The target is the DUF2922 domain-containing protein from Bhargavaea ginsengi.

Target sequence: MNQTLELVFKTAGGKRMTLTVDKPREGLTEAEVRQAMDEVIASGVFGTDGHPAESAEAARIVSRGVTDIITA

Starting antibody Fv, with heavy (H:) and light (L:) chains each numbered sequentially: VH: EVQLVESGGDLVKPGGSLKLSCAASGFTFSNYWMSWVRQTPDKRLEWVATIGVSGDTTYYPDTVKGRFTISRDNAKNTLYLQMSSLKSEDTAMYYCTRGADQDPEGPLEMDYWGQGTSVTVSS VL: NIMMTQSPSSLAVSAGEKVTMNCKSSQSLLFSFLGLNLLAWYQQKPGQSPKLLIYWASTRASGVPDRFTGSGSGTDFTLTISSVQTEDLAVYYCHQALSARSQTFGGGTKLEIK

Predicted complex (target, then binder):
Amino acid sequence: MNQTLELVFKTAGGKRMTLTVDKPREGLTEAEVRQAMDEVIASGVFGTDGHPAESAEAARIVSRGVTDIITA
Amino acid sequence: EVQLVESGGDLVKPGGSLKLSCAASGFTFSNYWMSWVRQTPDKRLEWVATIGVSGDTTYYPDTVKGRFTISRDNAKNTLYLQMSSLKSEDTAMYYCTRGADQDPEGPLEMDYWGQGTSVTVSS
Amino acid sequence: NIMMTQSPSSLAVSAGEKVTMNCKSSQSLLFSFLGLNLLAWYQQKPGQSPKLLIYWASTRASGVPDRFTGSGSGTDFTLTISSVQTEDLAVYYCHQALSARSQTFGGGTKLEIK
Repeated sequence: MNQTLELVFKTAGGKRMTLTVDKPREGLTEAEVRQAMDEVIASGVFGTDGHPAESAEAARIVSRGVTDIITA
Repeated sequence: EVQLVESGGDLVKPGGSLKLSCAASGFTFSNYWMSWVRQTPDKRLEWVATIGVSGDTTYYPDTVKGRFTISRDNAKNTLYLQMSSLKSEDTAMYYCTRGADQDPEGPLEMDYWGQGTSVTVSS
Repeated sequence: NIMMTQSPSSLAVSAGEKVTMNCKSSQSLLFSFLGLNLLAWYQQKPGQSPKLLIYWASTRASGVPDRFTGSGSGTDFTLTISSVQTEDLAVYYCHQALSARSQTFGGGTKLEIK
């Protein structure tokens, strides 16, 4: 199962910015994820359309499963 | 074509003041973070100031904090650097730079640089 | 402040040769949760302003030829030019921007072509 963690931020311009972490560690807590998002915001180095990330909006795990119906 | 044209560099005495300007064209100026970077005579590069898109967010290294003020006029597509209490160590070529706009690349890496304006601080 | 040390200060090679140059930081540039190194490389050709080559340690900026490769993580970074061209004559600078409040350039590596 291929998993990614999506960190969704609201920017100063009212738009959203998503950062993606591939193969996130199992057992991530809300506190750990929120602390990481706070560090992203505090750094000031991430943004979209020139607007830095201002607040955390959402964080989610996205899982991709593949079931082959046809195999060679 | 992206263009950044600096002006206002001059010879000034220590303790003096100078205001640099950078005229921007070829892009939507108000969407980009802008910075000033200087190159000293020994070819060392030093970051001097960064300003966010609205002009409300500014950053400076300790070496110039309190002496230099970055500002922008988005209606005129112009970036400014007000320098005061100038020292001989401020002698350099001053470049206007545009922050990269690639999501989520971050706005601090500088994808376009002007040709620079020369500031000399000497007795 | 994060100190950035580049080595060697200068080198000369023949066209077609492989070149490596190094950049060391006094602190880790790894934004650990994201796995991103906030390190960039700039090229300054004679009489020109610097140009962005590499960001996030290993990502080529738009229009940068494949012969330029950035690598490394943490405190040790390398710029490699796999087959040097005559137009690669330049000074190469590394740059860190771990925080918008603190940005530092290395002292540069001058590349000459024999």

All structures and binding effects described here are computed, not measured.

## Two heavy-chain loops

What happens with H:Val53Ile in CDR-H2 and H:Leu108Pro in CDR-H3? The candidate ranks worse than the start, which remains the current lead. Neither design is placed reliably on the target, so contacts cannot explain the difference.

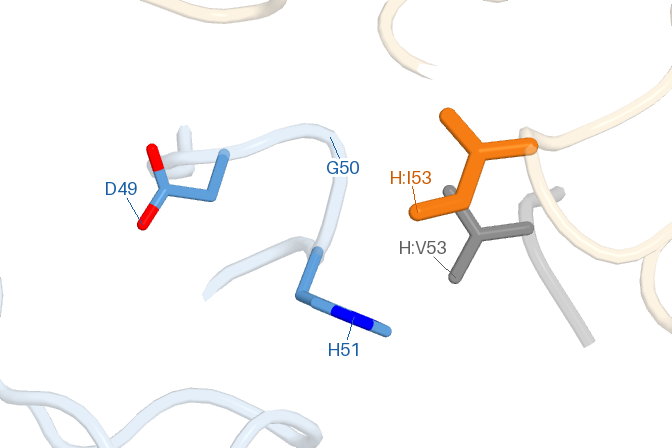
H:Val53Ile near target Asp49, Gly50 and His51, with the old side chain gray, the new one orange and target residues blue. Each close-up shows one of several predicted models, with close polar atoms joined by dashes; the discussion ignores those that don't recur across predictions.

## An amide in CDR-L3

Does L:Ser99Asn alone make a difference? Predicted affinity is essentially unchanged, and the swap is not kept. The asparagine rests against target Ser43, but the start offers no dependable pose for comparison.

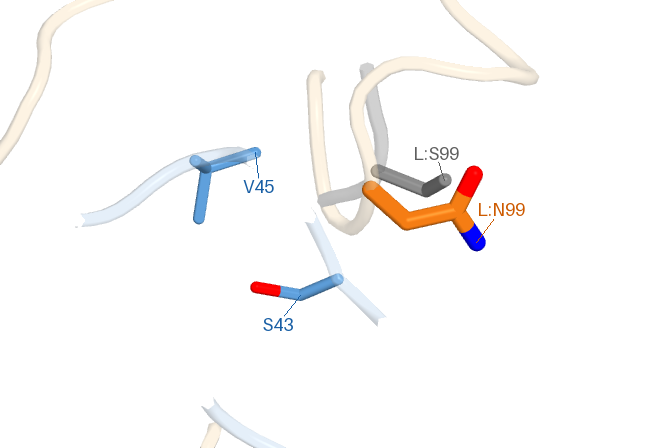
L:Ser99Asn beside target Ser43 and Val45.

## The same amide in company

What if L:Ser99Asn comes with neighbouring L:Leu98His and with H:Asn31Ser in CDR-H1? This candidate ranks far better and becomes the current lead. Where the start's placement is uncertain, L:Asn99 now meets target Ser43 and L:His98 grazes target Glu39 and Ser43, while H:Ser31 makes no lasting contact. The asparagine is not enough alone, and these modest contacts do not reveal which swap matters.

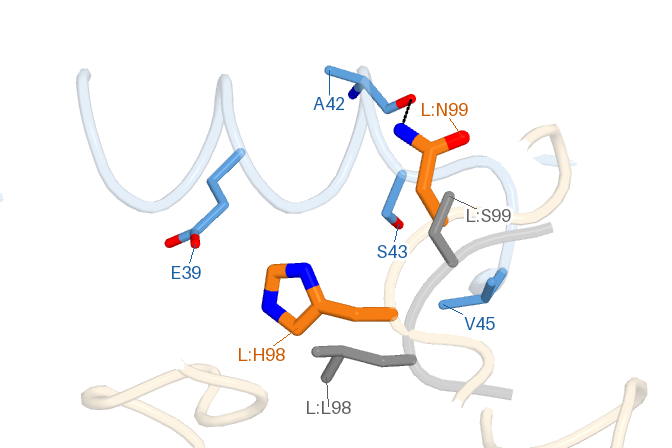
L:Ser99Asn and L:Leu98His with target Glu39, Ala42, Ser43 and Val45.

## Histidine and isoleucine

How does H:Trp33His in CDR-H1 fare alongside L:Asn99Ile? It ranks about level, and neither swap is kept. Tryptophan hydrogen-bonds to the target's Gly50 backbone and covers its Pro52, whereas the smaller histidine only brushes that glycine. L:Ile99 still meets target Ser43, and a new hydrogen bond from H:Thr57 to the same glycine may compensate.

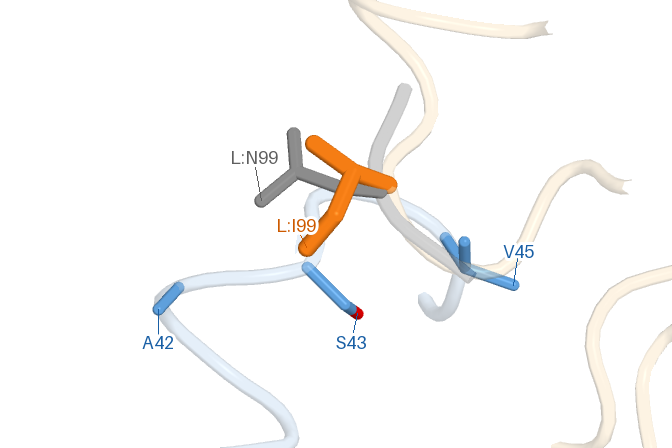
L:Asn99Ile near target Ala42, Ser43 and Val45.

## From ring to branch

What does L:Phe33Ile do in CDR-L1? Predicted affinity is higher, making this the current lead. Phenylalanine touches target Leu5, Leu28, Glu32, Val33 and Ala36, while isoleucine keeps only the alanine. A smaller hydrophobic group may fit more easily against this helix, though the contacts alone do not explain the gain.

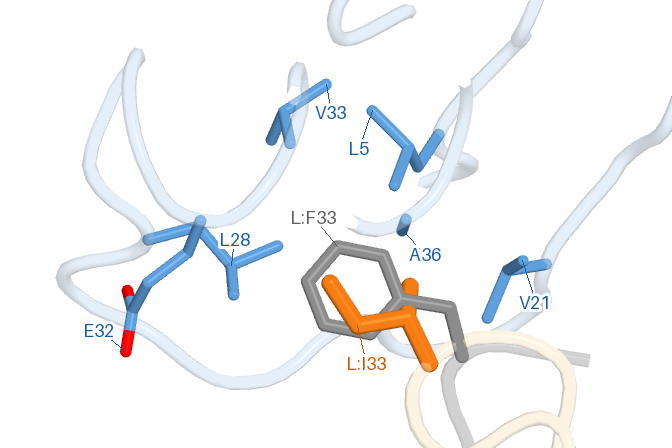
L:Phe33Ile among target Leu5, Leu28, Glu32, Val33 and Ala36.

## Across three loops

What follows from H:Asp103Glu in CDR-H3, L:Phe31Val in CDR-L1 and L:Arg101Gln in CDR-L3? The candidate underperforms in silico and is dropped. L:Phe31 spans target Glu39, Val40, Ser43, Val45 and Phe46, but valine reaches only the last. Glutamine loses arginine's hydrogen bond to the target's Ala42 backbone, while either acid at H:103 bonds to target Thr48. Lost aromatic packing is a plausible cause, though not an isolated one.

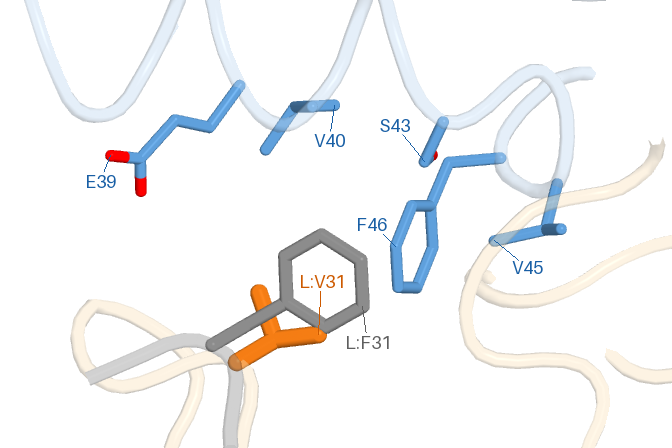
L:Phe31Val with target Glu39, Val40, Ser43, Val45 and Phe46.

## Glycine and glutamate

How do H:Pro104Gly in CDR-H3 and L:Leu34Glu in CDR-L1 compare? Predicted affinity is far lower, so the current lead stands. Leucine's packing against target Leu19 and Phe46 gives way to a carboxylate loosely held among hydrophobic residues, probably a costly place for a charge. Glycine gives up proline's contact with target Met17 and Leu19, and hydrogen bonds to the target's Gly50 and Val45 backbones also disappear.

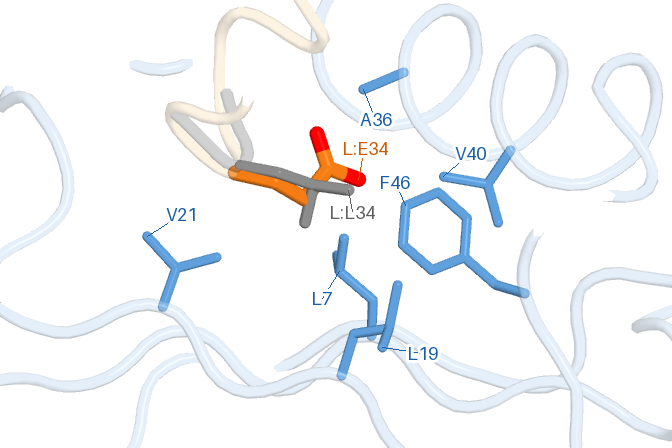
L:Leu34Glu amid target Leu7, Leu19, Val21, Ala36, Val40 and Phe46.

## Both third loops

What about H:Pro104Ala with L:Asn99Ser and L:Arg101Tyr? The ranking hardly moves, and none is retained. Alanine loses proline's packing, serine skims the target much as asparagine does, and tyrosine forfeits the hydrogen bond to target Ala42. Those contacts appear dispensable in this combination.

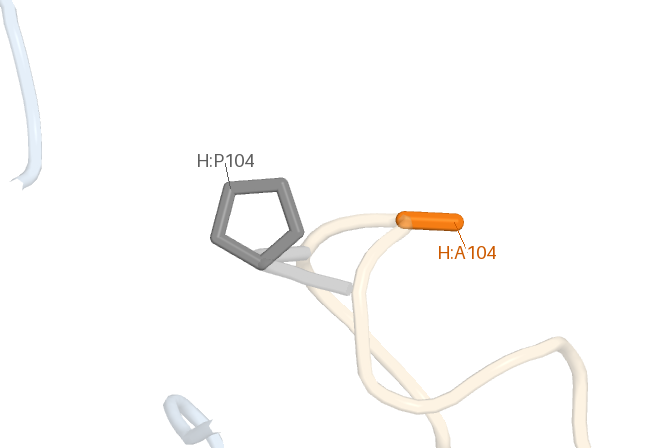
H:Pro104Ala, with the old binder overlaid on the new pose and no target residue close enough to draw.

## Two branched side chains

Do H:Gly99Ile in CDR-H3 and L:Leu38Thr in CDR-L1 matter? Together they outperform the current lead in silico and are carried forward. H:99 has no stable target contact before or after, and threonine loses leucine's faint touch on target Phe46. L:Trp56 in CDR-L2 now lies against that ring, so the benefit may be indirect.

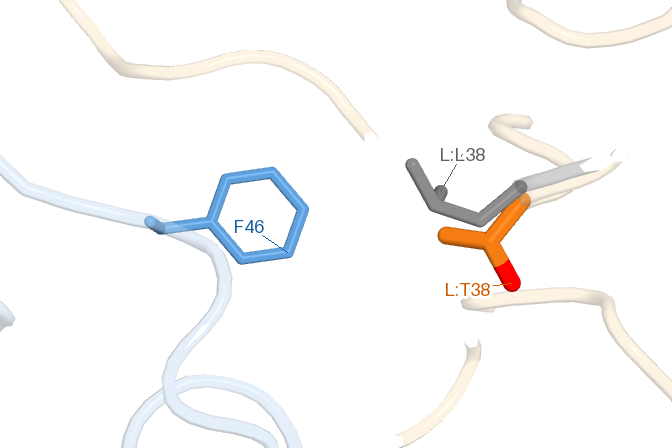
L:Leu38Thr near target Phe46.

## Neighbours in CDR-H3

What if H:Pro104Gly is paired with H:Glu105Tyr? Predicted affinity stays about the same, and the pair is set aside. Glycine trades proline's packing for a backbone hydrogen bond with target Gly47, which H:Glu105 previously touches, and tyrosine takes over target Leu19. This suggests that L:Leu34Glu drives the earlier large drop, although tyrosine could be masking a cost of glycine.

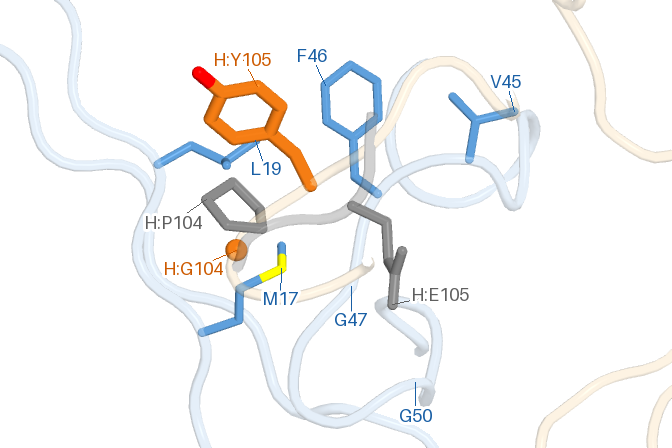
H:Glu105Tyr and H:Pro104Gly with target Met17, Leu19, Phe46 and Gly47.

## Aspartate and alanine

Where do H:Ser54Asp in CDR-H2 and L:Thr38Ala take the design? It ranks better and becomes the current lead. Unlike serine, aspartate lightly touches target His51, perhaps a favorable polar pairing. Neither residue at L:38 holds a target contact, and L:Phe31 loses target Val40, so the cause remains uncertain.

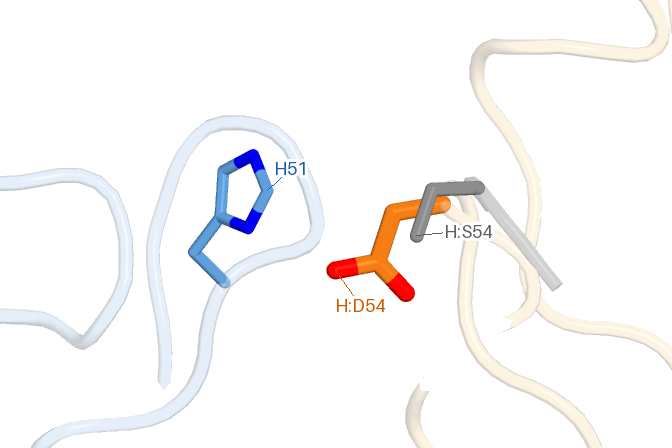
H:Ser54Asp beside target His51.

## Another CDR-H3 pair

Does H:Pro104His with H:Glu105Leu shift the ranking? The candidate roughly ties, leaving the current lead in place. Histidine keeps target Leu19, loses target Met17 and bonds backbone to backbone with target Gly47. Leucine settles onto the target's Val45 to Gly47 stretch, which glutamate only skims, yet the closer packing brings no evident net gain.

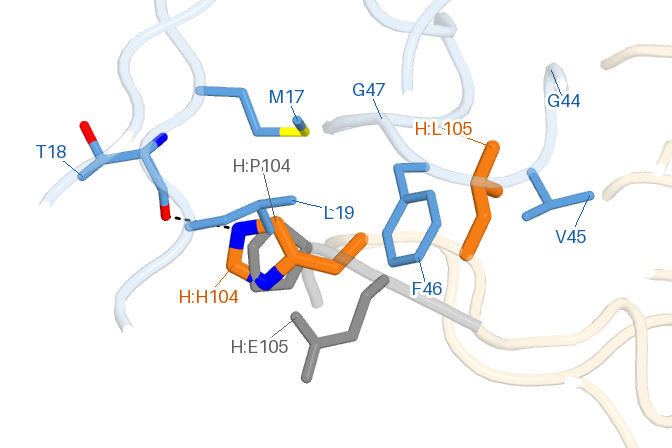
H:Glu105Leu and H:Pro104His near target Met17, Leu19, Val45, Phe46 and Gly47.

## Longer polar side chains

What comes of H:Asp54Gln, L:Ser32Arg in CDR-L1 and L:Ala100Asn in CDR-L3? Predicted affinity is lower, and all are discarded. Glutamine sits more firmly on target His51, arginine grazes target Glu39 as serine does, and asparagine adds a hydrogen bond to the target's Gly44 backbone. These contacts do not explain the decline, though H:Asp103 now approaches target Asp49 and may be repelled.

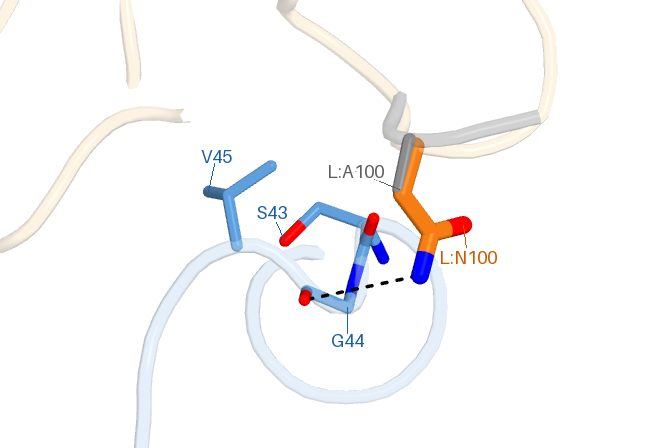
L:Ala100Asn with target Ser43, Gly44 and Val45.

## From branch to ring

How does L:Leu34Tyr fare alone? It ranks worse, so leucine stays. Both side chains contact target Leu19 and Phe46, but with tyrosine present L:Leu36 loses that phenylalanine. The bulkier, more polar ring may disturb the hydrophobic cluster, outweighing new hydrogen bonds from L:Ser32 to target Glu39.

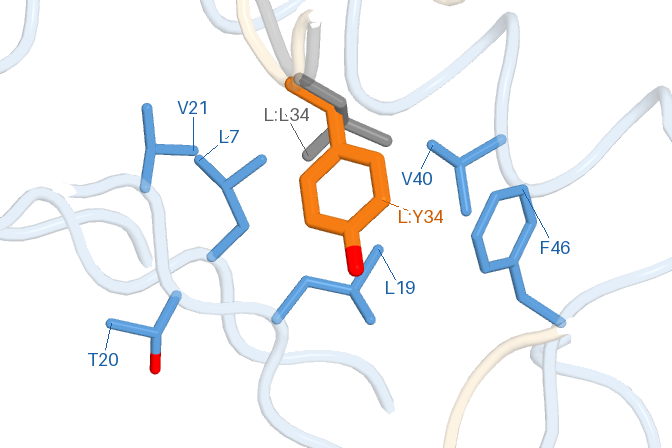
L:Leu34Tyr among target Leu7, Leu19, Val21, Val40 and Phe46.

## Serine and glutamine

What do H:Pro104Ser and L:His98Gln change? In silico the candidate performs about equally and is not adopted. Serine exchanges proline's packing for a backbone hydrogen bond with target Gly47, possibly an even trade. Glutamine, like histidine, merely brushes target Ser43.

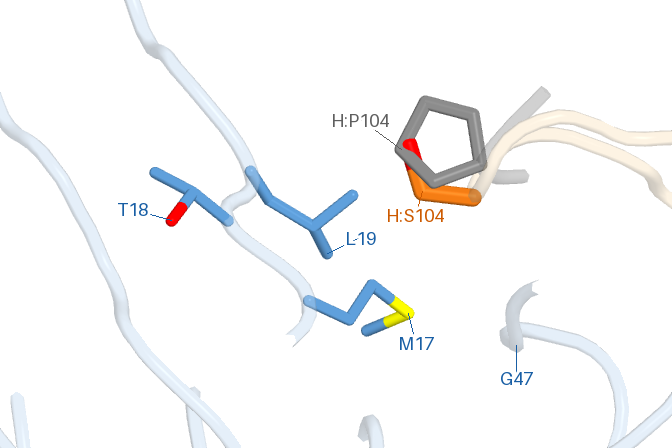
H:Pro104Ser near target Met17, Thr18, Leu19 and Gly47.

## Alanine beside tyrosine

How does H:Pro104Ala combine with H:Glu105Tyr? Predicted affinity is similar, and the current lead is retained. Alanine lets go of the target, while tyrosine replaces glutamate's glancing contacts with packing against target Leu19 and Phe46 and a hydrogen bond to the target's Thr18 backbone. Gain and loss may cancel.

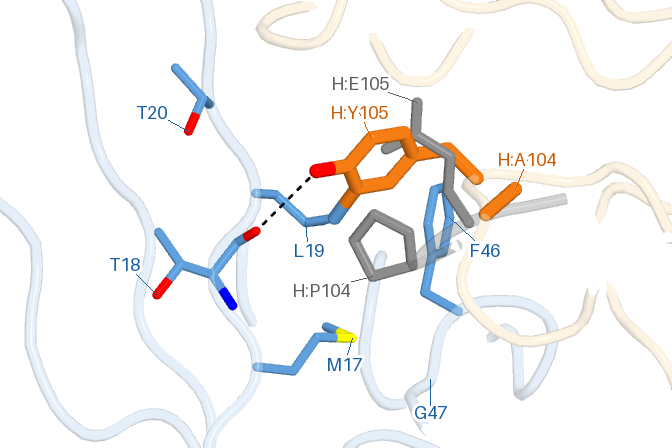
H:Glu105Tyr and H:Pro104Ala with target Met17, Thr18, Leu19 and Phe46.

## The resulting design

The best design ranks far better than the start. It carries H:Asn31Ser, H:Ser54Asp, H:Gly99Ile, L:Phe33Ile, L:Leu38Ala, L:Leu98His and L:Ser99Asn, and its interface is predicted with confidence.

Final sequence: VH: EVQLVESGGDLVKPGGSLKLSCAASGFTFSSYWMSWVRQTPDKRLEWVATIGVDGDTTYYPDTVKGRFTISRDNAKNTLYLQMSSLKSEDTAMYYCTRIADQDPEGPLEMDYWGQGTSVTVSS VL: NIMMTQSPSSLAVSAGEKVTMNCKSSQSLLFSILGLNALAWYQQKPGQSPKLLIYWASTRASGVPDRFTGSGSGTDFTLTISSVQTEDLAVYYCHQAHNARSQTFGGGTKLEIK

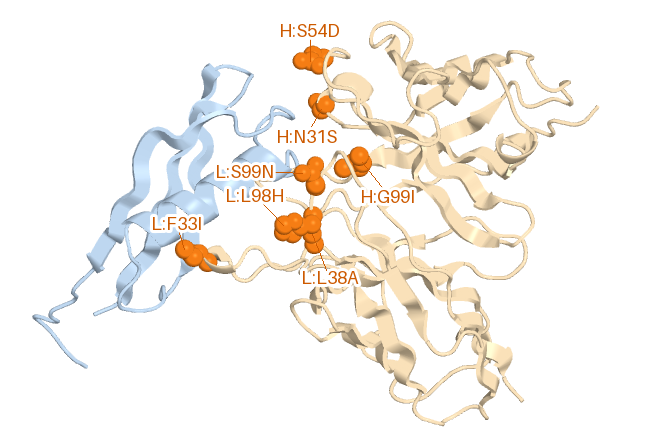
The final complex, with the target pale blue, the binder pale orange and side chains that differ from the start as orange spheres.

The predictions favor a hydrophobic cluster around target Phe46, built from L:Phe31, L:Leu34, L:Leu36 and L:Trp56, with L:Ile33 against the nearby helix. Single swaps support aliphatic side chains at L:33 and L:34, while the case for an aromatic at L:31 rests on a combined change.

Hydrogen bonds to the target's backbone complete the site: L:Asn99 and L:Arg101 reach its Ala42, L:Ala100 its Ser43, and H:Trp33 its Gly50. H:Val53 and H:Leu108 add nonpolar packing on target Gly50 and Val45, respectively. Isoleucine at H:99, aspartate at H:54 and a small residue at L:38 are favored as parts of paired swaps, whereas H:104, H:105 and L:99 tolerate varied side chains.

The predictions argue against an acid or a bulky polar ring at L:34 and, less certainly, against shrinking L:Phe31. They also caution against adding contacts for their own sake, since extra hydrogen bonds can accompany lower predicted affinity.